The target here is thiamine phosphate synthase from Periweissella beninensis, an enzyme of vitamin B1 biosynthesis (the chain shown may be only one domain of it).

Target sequence: MLKFETNMLQCYLVVGRQDLKPGTDILEFVAIALASGVTAVQYREKGPMAPNDTTKQAIALGLRRVTKQYNVPLIIDDDWQLALQCQADGIHIGQSDVKVTELVNILTQRSLQPPFIGLSVSTPEQMPNAIIASHLSYIGSGPIFATNSKQDADPVIGIVGLRKIIAITNLPIVAIGGIDYNNIQYLKNLPISGVAIISALTKAPINKLPTIVQQLKFNF

The starting design is a 65-residue minibinder made of three helices.

Starting binder sequence: SEAEELLALFRSLAERAGPDREAFSPLFLLMLIRLKGNPEVRQAMIQIYAERQKRYQEYKKREKR

Folding the sequences together gives this model.
């Protein structure tokens, strides 16, 4: 399993089947994204059309095989059992998921080389104390920008909100939410480690992925 | 070169597989990793994939009619 390195955050793909255009196979899409230069892959399934557990396992095992061949970390969203089953390099959790201390206890009991942990932190109040934070490899912060079609409850934090997070931690930060070619320039001068991308990659024309990844990737 | 030979082989095998995703997908995944170091060949493979995906979608539309 890969040890966490900050450069893994430079262009961080987040993907599940719900994010892809109809008829697009997730393993083929991720293989193209890897060949195009993404630096991390998070497998994340949301919503009522999420696959059942057996299908999730098959997908995660396929993603493990493909990401391993590119020496790129696979991160699993929330589901630590799936992460252990597929030998993922990392786990990413949000504020309503299992608590960091509980997750650390579970992982150390079940693995000699536990996966690294990322946490969603979008306001200063969400930042854990130093003892808990010492178990984290990175944080994800967002949404930075609004999306056109979303009526989510999650408030946009903007550049101002991101700067507040930057000010209170030395953990590597990956920015997420509404990030694309048109607005990436507002992020590249900030002391963050990269960007996490969903729709700017998953909805793009497949033949444009190498160009788009190059445009979004941090620290070239 | 090996990269040009592998691309030519991939194009021939992709054409013979037709719309059969089960035959094509393992070939595509293997060849993409094999040729990842050559940007022009990588782009050509991605373009072949994109064209094939369009044909697959048209095939599925006719099947449903």
């Amino acid at each position: 399993m890969l040890k966490f390195e900050t450069n893994m955050l430079q262009c961080y793909l987040v993907v599940g089947r719900q994010d892809l255009k109809p008829g697009t196979d997730i393993l083929e899409f991720v293989a193209i994204a890897l060949a195009s230069g993404v630096t991390a892959v998070q497998y994340r399934e949301k919503g009522p059309m999420a696959p059942n557990d057996t299908t999730k396992q098959a997908i995660a095992l396929g993603l493990r095989r493909v990401t391993k061949q590119y020496n790129v970390p696979l991160i699993i969203d929330d589901d630590w059992q799936l992460a252990l089953q597929c030998q993922a390099d990392g786990i990413h959790i949000g504020q309503s998921d299992v608590k960091v201390t509980e997750l650390v206890n579970i992982l150390t009991q079940r693995s000699l080389q536990p996966p690294f942990i990322g946490l969603s932190v979008s306001t200063p109040e969400q930042m854990p104390n130093a003892i808990i934070a010492s178990h984290l490899s990175y944080i994800g912060s967002g949404p930075i920008f609004a999306t056109n079609s979303k009526q989510d409850a999650d408030p946009v934090i903007g550049i101002v909100g991101l700067r507040k997070i930057i000010a209170i931690t030395n953990l590597p930060i990956v920015a997420i939410g509404g990030i694309d070619y048109n607005n990436i320039q507002y992020l590249k001068n900030l002391p963050i480690s990269g960007v996490a991308i969903i729709s700017a990659l998953t909805k793009a024309p497949i033949n444009k992925l190498p160009t788009i990844v190059q445009q979004l990737k941090f620290n070239f | 070169s090996e990269a040009e030979e592998l691309l030519a082989l991939f194009r021939s095998l992709a054409e013979r597989a037709g719309p059969d995703r089960e035959a094509f997908s393992p070939l595509f995944l293997l060849m993409l990793i094999r040729l990842k170091g050559n940007p022009e060949v990588r782009q050509a493979m991605i373009q072949i994939y994109a064209e094939r995906q369009k044909r697959y979608q048209e095939y599925k539309k006719r099947e449903k009619r």

It uses helices 2 and 3, plus the loops beside helix 2, to cover a patch built mainly from target helices. The middle of that patch is greasy: binder L32 sits against target A31, I32 and A35, while binder I46 covers target I32, I206 and P210. Around it lie polar contacts. Binder R21 forms a salt bridge with target E28 and an H-bond to the backbone of G23, S25 and Y49 H-bond to E28, K36 H-bonds to the backbone of Q69, and Q43 and Q47 both H-bond to N207, Q43 through the target's backbone. Everything below, poses and effects alike, is computed: each effect rests on how a structure prediction model scores the interface, and nothing has been measured in a lab.

The first variant carries L29Y and Q47R. In the template, L29 is on helix 2 and packs on target E28, while Q47 is on helix 3 and H-bonds to N207. The variant scores far below the template, which stays as it was. The model no longer settles on a placement, so there are no new contacts to read. A plausible reason is that tyrosine is too bulky for L29's place or that arginine's charge suits N207 poorly, but the pair can't be separated.

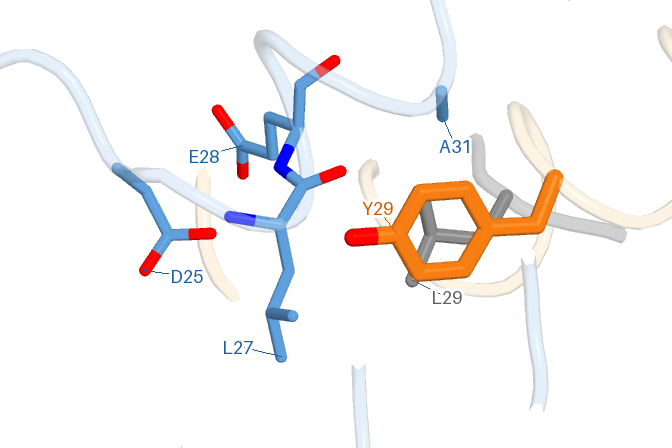
L29Y on the binder, with the old side chain in gray, the new one in orange and target residues D25, L27, E28 and A31 in blue. Each close-up shows one of several predicted models, with close polar atoms joined by dashes; the text follows the consensus of the predictions, so the two can differ.

Next come L29M, I46T and Q57E. L29 again starts out packed on E28, I46 is the helix 3 residue covering I32, I206 and P210, and Q57, further along that helix, only grazes P22 and G23. This variant is far inferior by the score, and the template is unchanged. The binding pose is lost here as well. I46T probably hurts, since threonine is smaller and more polar than isoleucine and faces a largely nonpolar group, though the other two mutations may contribute.

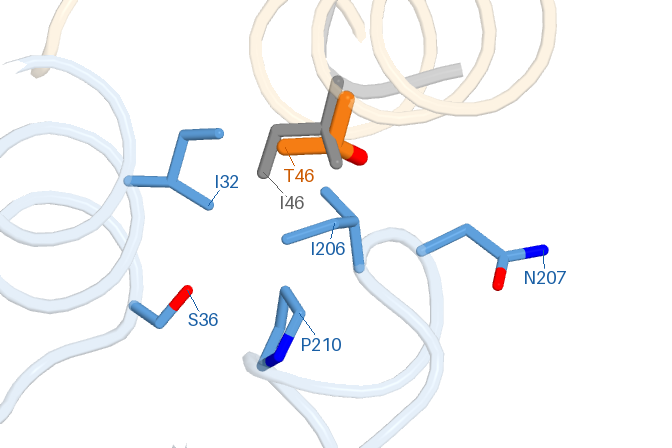
I46T on the binder, facing target residues I32, S36, I206, N207 and P210.

The third variant combines L32Y with Q47E. L32 is the helix 2 leucine against A31, I32 and A35, and Q47 supplies the H-bond to N207. It is a far poorer predicted binder than the template, which remains in place. With no reliable pose, the cause has to be inferred: tyrosine is larger than leucine and brings a hydroxyl to a spot lined by small, nonpolar side chains. Q47E adds a negative charge at the same time, so the blame may be shared.

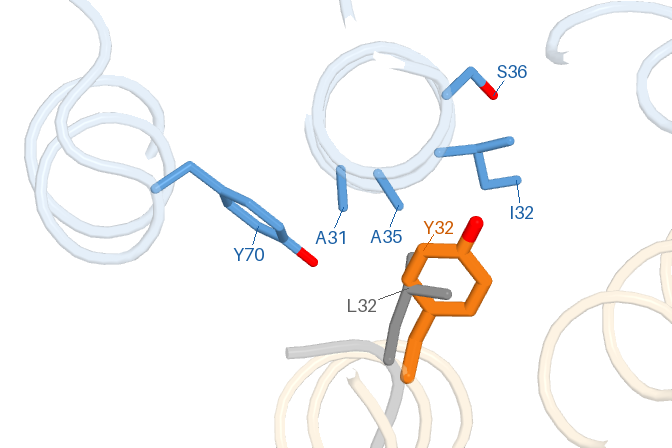
L32Y on the binder, with target residues A31, I32, A35, S36 and Y70.

S25L, F28A and R42N come together in the next variant. S25 both H-bonds to and packs on E28, F28 packs on I32, and R42 packs on A35 while H-bonding to its backbone. The variant underperforms by a wide margin in silico, and the template stands. The interface is no longer predicted with any confidence. S25L takes away a polar partner of the acidic E28 and F28A removes most of a large nonpolar side chain, so either could matter, but nothing here isolates them.

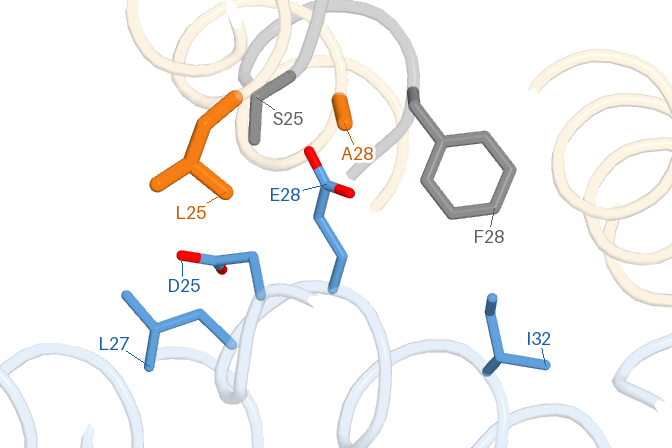
S25L and F28A on the binder, near target residues D25, L27, E28 and I32.

Now L32R with Y49I. L32 has the nonpolar contacts already described; Y49, on helix 3, H-bonds to E28 and packs on E28, I32 and I206. The score falls far below the template's, so neither mutation is kept. The predicted pose falls apart. The likelier problem is L32R, which places a charged side chain among A31, I32 and A35, although Y49I also gives up the H-bond to E28.

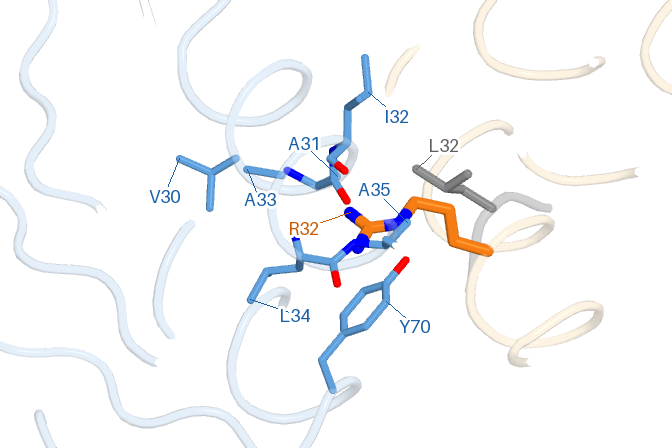
L32R on the binder, laid onto the earlier design's pose, with target residues V30, A31, I32, A33, L34, A35 and Y70.

The following variant has L29I and K60L. L29 packs on E28 in the template, and K60, near the end of helix 3, has no steady contact with the target. This one outperforms the template in silico, and both mutations are carried forward. I29 now packs on L27 and A31 as well as E28, while L60 still has no lasting contact. The broader nonpolar contact at 29 is a reasonable explanation, but K60L changes alongside it, so the credit stays open.

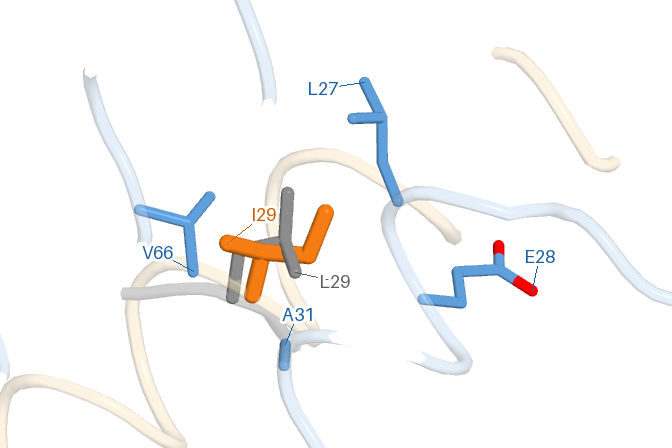
L29I on the binder, with target residues L27, E28, A31 and V66.

On that new template, the next variant tests I29A, I33M and R42K. I29 touches L27, E28 and A31; I33, also on helix 2, packs on Q69 and Y70; R42 packs on A35 and H-bonds to its backbone. The variant is far inferior by the score, and the template keeps its isoleucines and arginine. No dependable pose comes out. Alanine at 29 is simply too small to replace isoleucine's contacts, which may be part of the trouble, but three positions change at once.

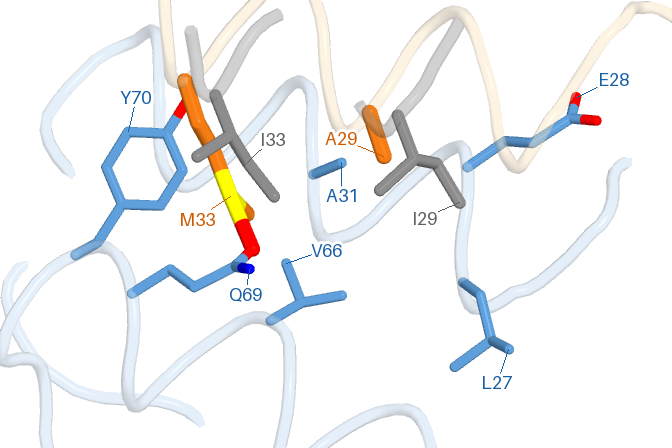
I33M and I29A on the binder, with target residues L27, E28, A31, V66, Q69 and Y70.

K36E, Q43M and A50V make up the next set. K36, in the loop after helix 2, packs on Y70 and H-bonds to the backbone of Q69; Q43 H-bonds to the backbone of N207; A50 has only marginal contact with I206 and N207. The result is a far poorer predicted binder, and the template does not change. The model can't place it reliably. K36E reverses the charge at a polar contact and Q43M gives up an amide that H-bonds, so both are suspects, with no way to rank them.

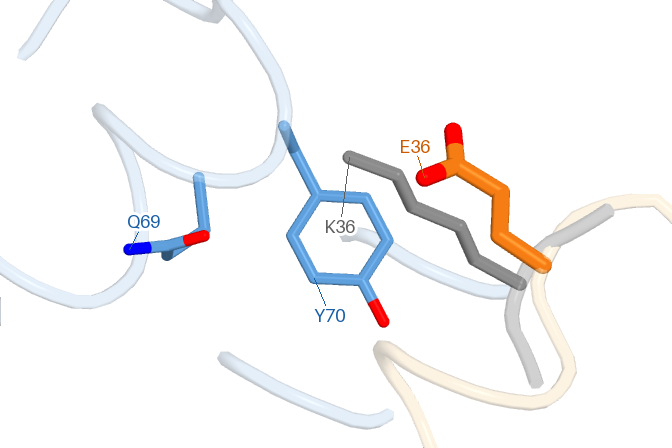
K36E on the binder, beside target residues Q69 and Y70.

Then F28P, I29V and Q43R. F28 now packs on both E28 and I32, I29 on L27, E28 and A31, and Q43 still H-bonds to the backbone of N207. The variant scores far below the template, so all three are dropped. Its pose is not predicted with confidence. Proline tends to disrupt the middle of a helix, and position 28 is in helix 2, so F28P is the natural suspect, though it isn't tested alone.

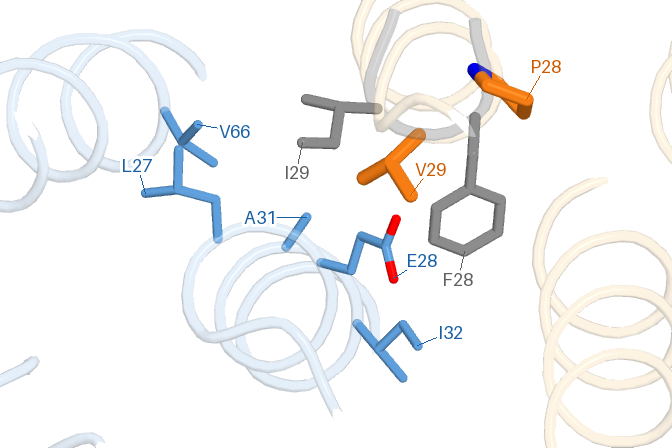
I29V and F28P on the binder, laid onto the earlier design's pose, with target residues L27, E28, A31, I32 and V66.

E5R and L60E both fall away from the interface. E5 on helix 1 and L60 on helix 3 have no steady target contact. The variant is superior to the template by the score, and both mutations join it. Neither R5 nor E60 gains a lasting contact, so the contacts don't explain the improvement.

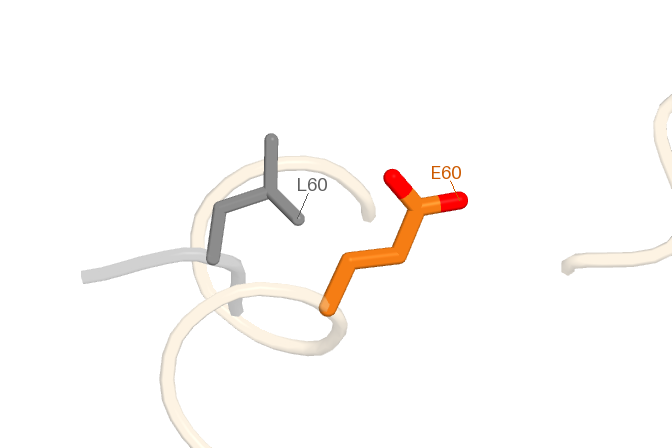
L60E on the binder, where no target residue is close enough to be drawn.

The next variant carries L35Y, R42V and E60L, the last of these restoring leucine at 60. L35 and E60 have no steady target contact, while R42 packs on A35 and H-bonds to its backbone. It is a better predicted binder than the template, and all three mutations are kept. V42 keeps only a light touch on A35 and loses the H-bond, Y35 contacts nothing steadily, L60 brushes P22 and G23, and Y56 now packs on G23. A small nonpolar residue at 42 plausibly suits the alanine it faces, but the mutations can't be credited separately.

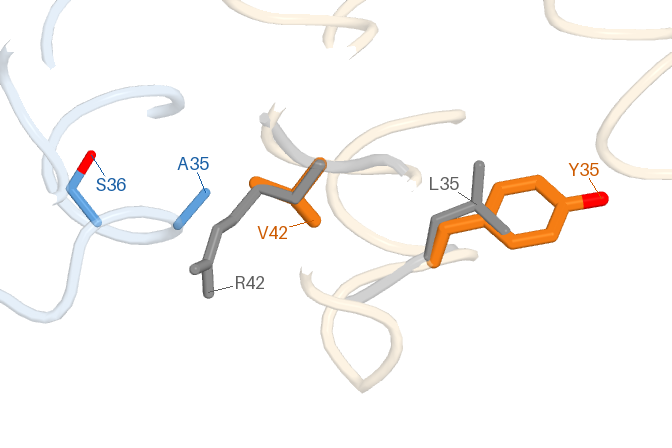
R42V and L35Y on the binder, with target residues A35 and S36.

L32V, A50W and Q57N follow. In the current template L32 packs on A31 and I32, and its backbone H-bonds to Y70; A50 packs on I206 and N207; Q57 H-bonds to the backbone of P22. This variant scores level with the template, and the template is left alone. V32 has only weak contact with A31, A35 and Y70, W50 still packs on I206 and N207, and N57 loses its contact. K61 gains packing on P22, while I46 loses I206 and Y56 loses G23. Valine's smaller size fits the thinner contact at 32, and gains and losses may roughly cancel.

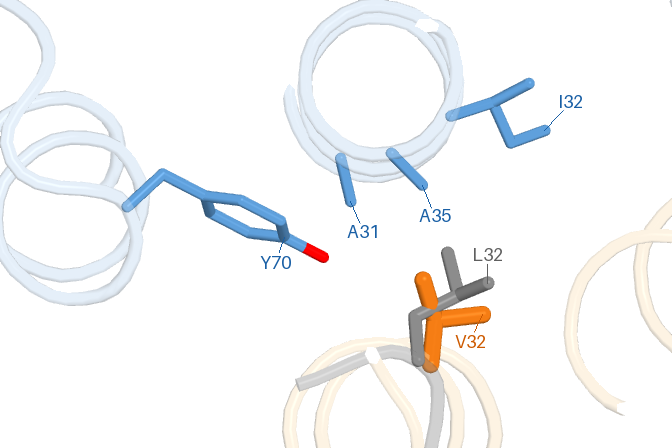
L32V on the binder, with target residues A31, I32, A35 and Y70.

Another variant brings F28I, L32Y and A50L. F28 packs on I32, L32 has its A31 and I32 contacts plus the backbone H-bond to Y70, and A50 packs on I206 and N207. It underperforms the template by a large margin in silico, and nothing is carried over. Once more no trustworthy pose appears. L32Y is the recurring element, having been in an earlier failure too, and tyrosine's bulk and hydroxyl again look awkward there, but that remains an inference.

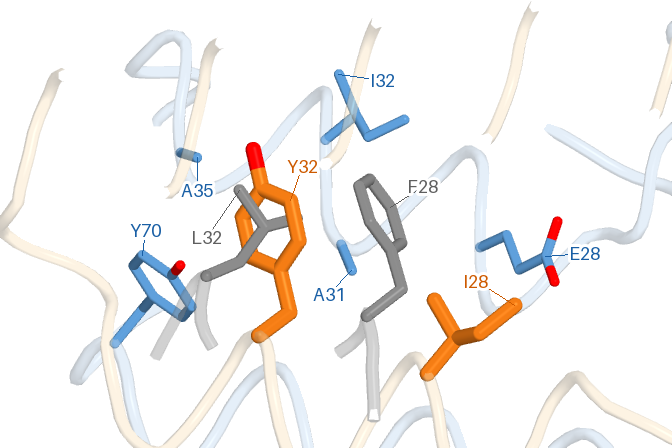
L32Y and F28I on the binder, with target residues E28, A31, I32, A35 and Y70.

Y49K and Q53Y come next. Y49 H-bonds to E28 and packs on E28, I32 and I206, while Q53 makes slight contact with G23 and T24. By the score the variant is on a par with the template, which therefore stays. K49 forms a salt bridge with E28 and packs on E28 and I206, but no longer on I32. Y53 H-bonds to E28 and packs on T24, E28 and I206. Elsewhere F28 gains E28, and I46 gains N207 but loses P210. Lysine's positive charge suits the acidic E28, which may offset the lost nonpolar contact.

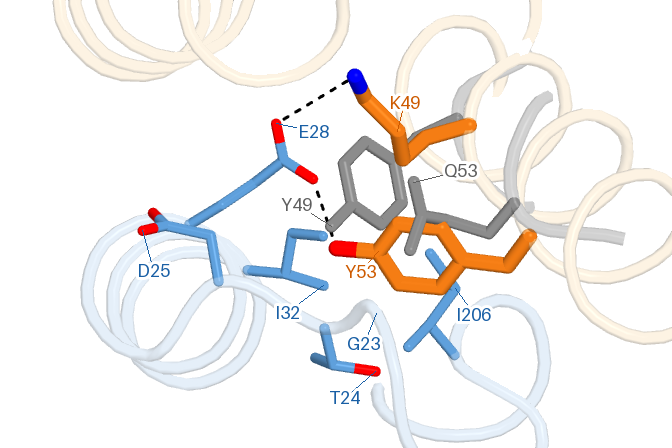
Y49K and Q53Y on the binder, with target residues G23, T24, D25, E28, I32 and I206.

The last variant has L13F, F28L and M45L. L13 on helix 1 and M45 on helix 3 have no steady target contact, and F28 packs on I32. It scores above the template and replaces it, with all three mutations kept. L28 packs on E28 instead of I32, while F13 and L45 still don't touch the target steadily. Around them, F24 gains E28, I29 trades E28 for V66, and V42 packs on A35; Y49 loses its H-bond to E28 and A50 its packing on I206. Leucine evidently can serve at 28, but the contacts don't show which mutation drives the gain.

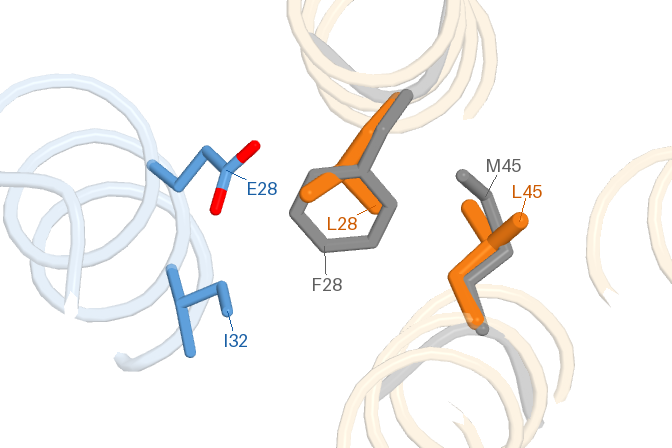
F28L and M45L on the binder, with target residues E28 and I32.

That makes this last variant the best overall, and it is a far better predicted binder than the starting design, with a confidently predicted interface. It differs from the start by E5R, L13F, F28L, L29I, L35Y, R42V, M45L and K60L.

Final binder sequence: SEAERLLALFRSFAERAGPDREAFSPLLILMLIRYKGNPEVVQALIQIYAERQKRYQEYLKREKR

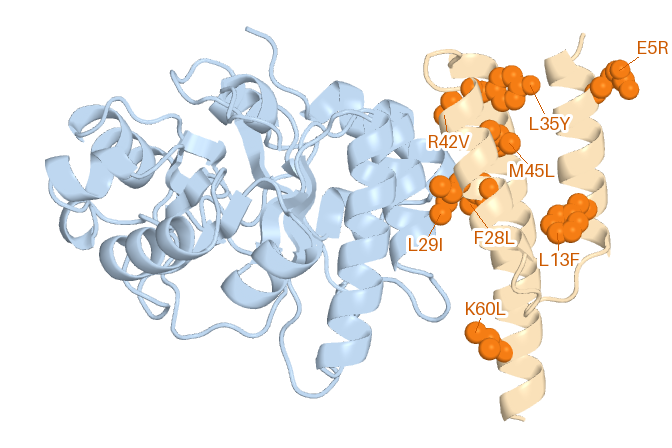
The whole final complex, with the target in pale blue, the binder in pale orange and the side chains that differ from the start as orange spheres.

So what does this target want? The predictions favor a nonpolar core on helices 2 and 3. Position 32 faces A31 and I32 and does best as leucine: valine is roughly neutral in company, while every variant with tyrosine or arginine there fails. Position 29 favors isoleucine against L27, A31 and V66; tyrosine, methionine, alanine and valine all appear in failed sets, never alone. I46 should probably stay nonpolar over I32, I206 and P210, and I33 keeps its place on Q69 and Y70. Position 28 accepts phenylalanine or leucine, and proline is best avoided in that helix. At 42, valine can replace arginine next to A35, so the original H-bond isn't essential.

Around that core, polar side chains look useful: S25 beside the acidic E28, K36 at the backbone of Q69, and Q43 and Q47 at N207. The variants that alter these four all fail, but always with other changes on board, so keeping them is the cautious choice rather than a proven rule. Position 49 is more flexible, since tyrosine packs well and lysine can pair with E28. Finally, some gains arrive with mutations that never touch the target, so not every improvement can be read from the interface.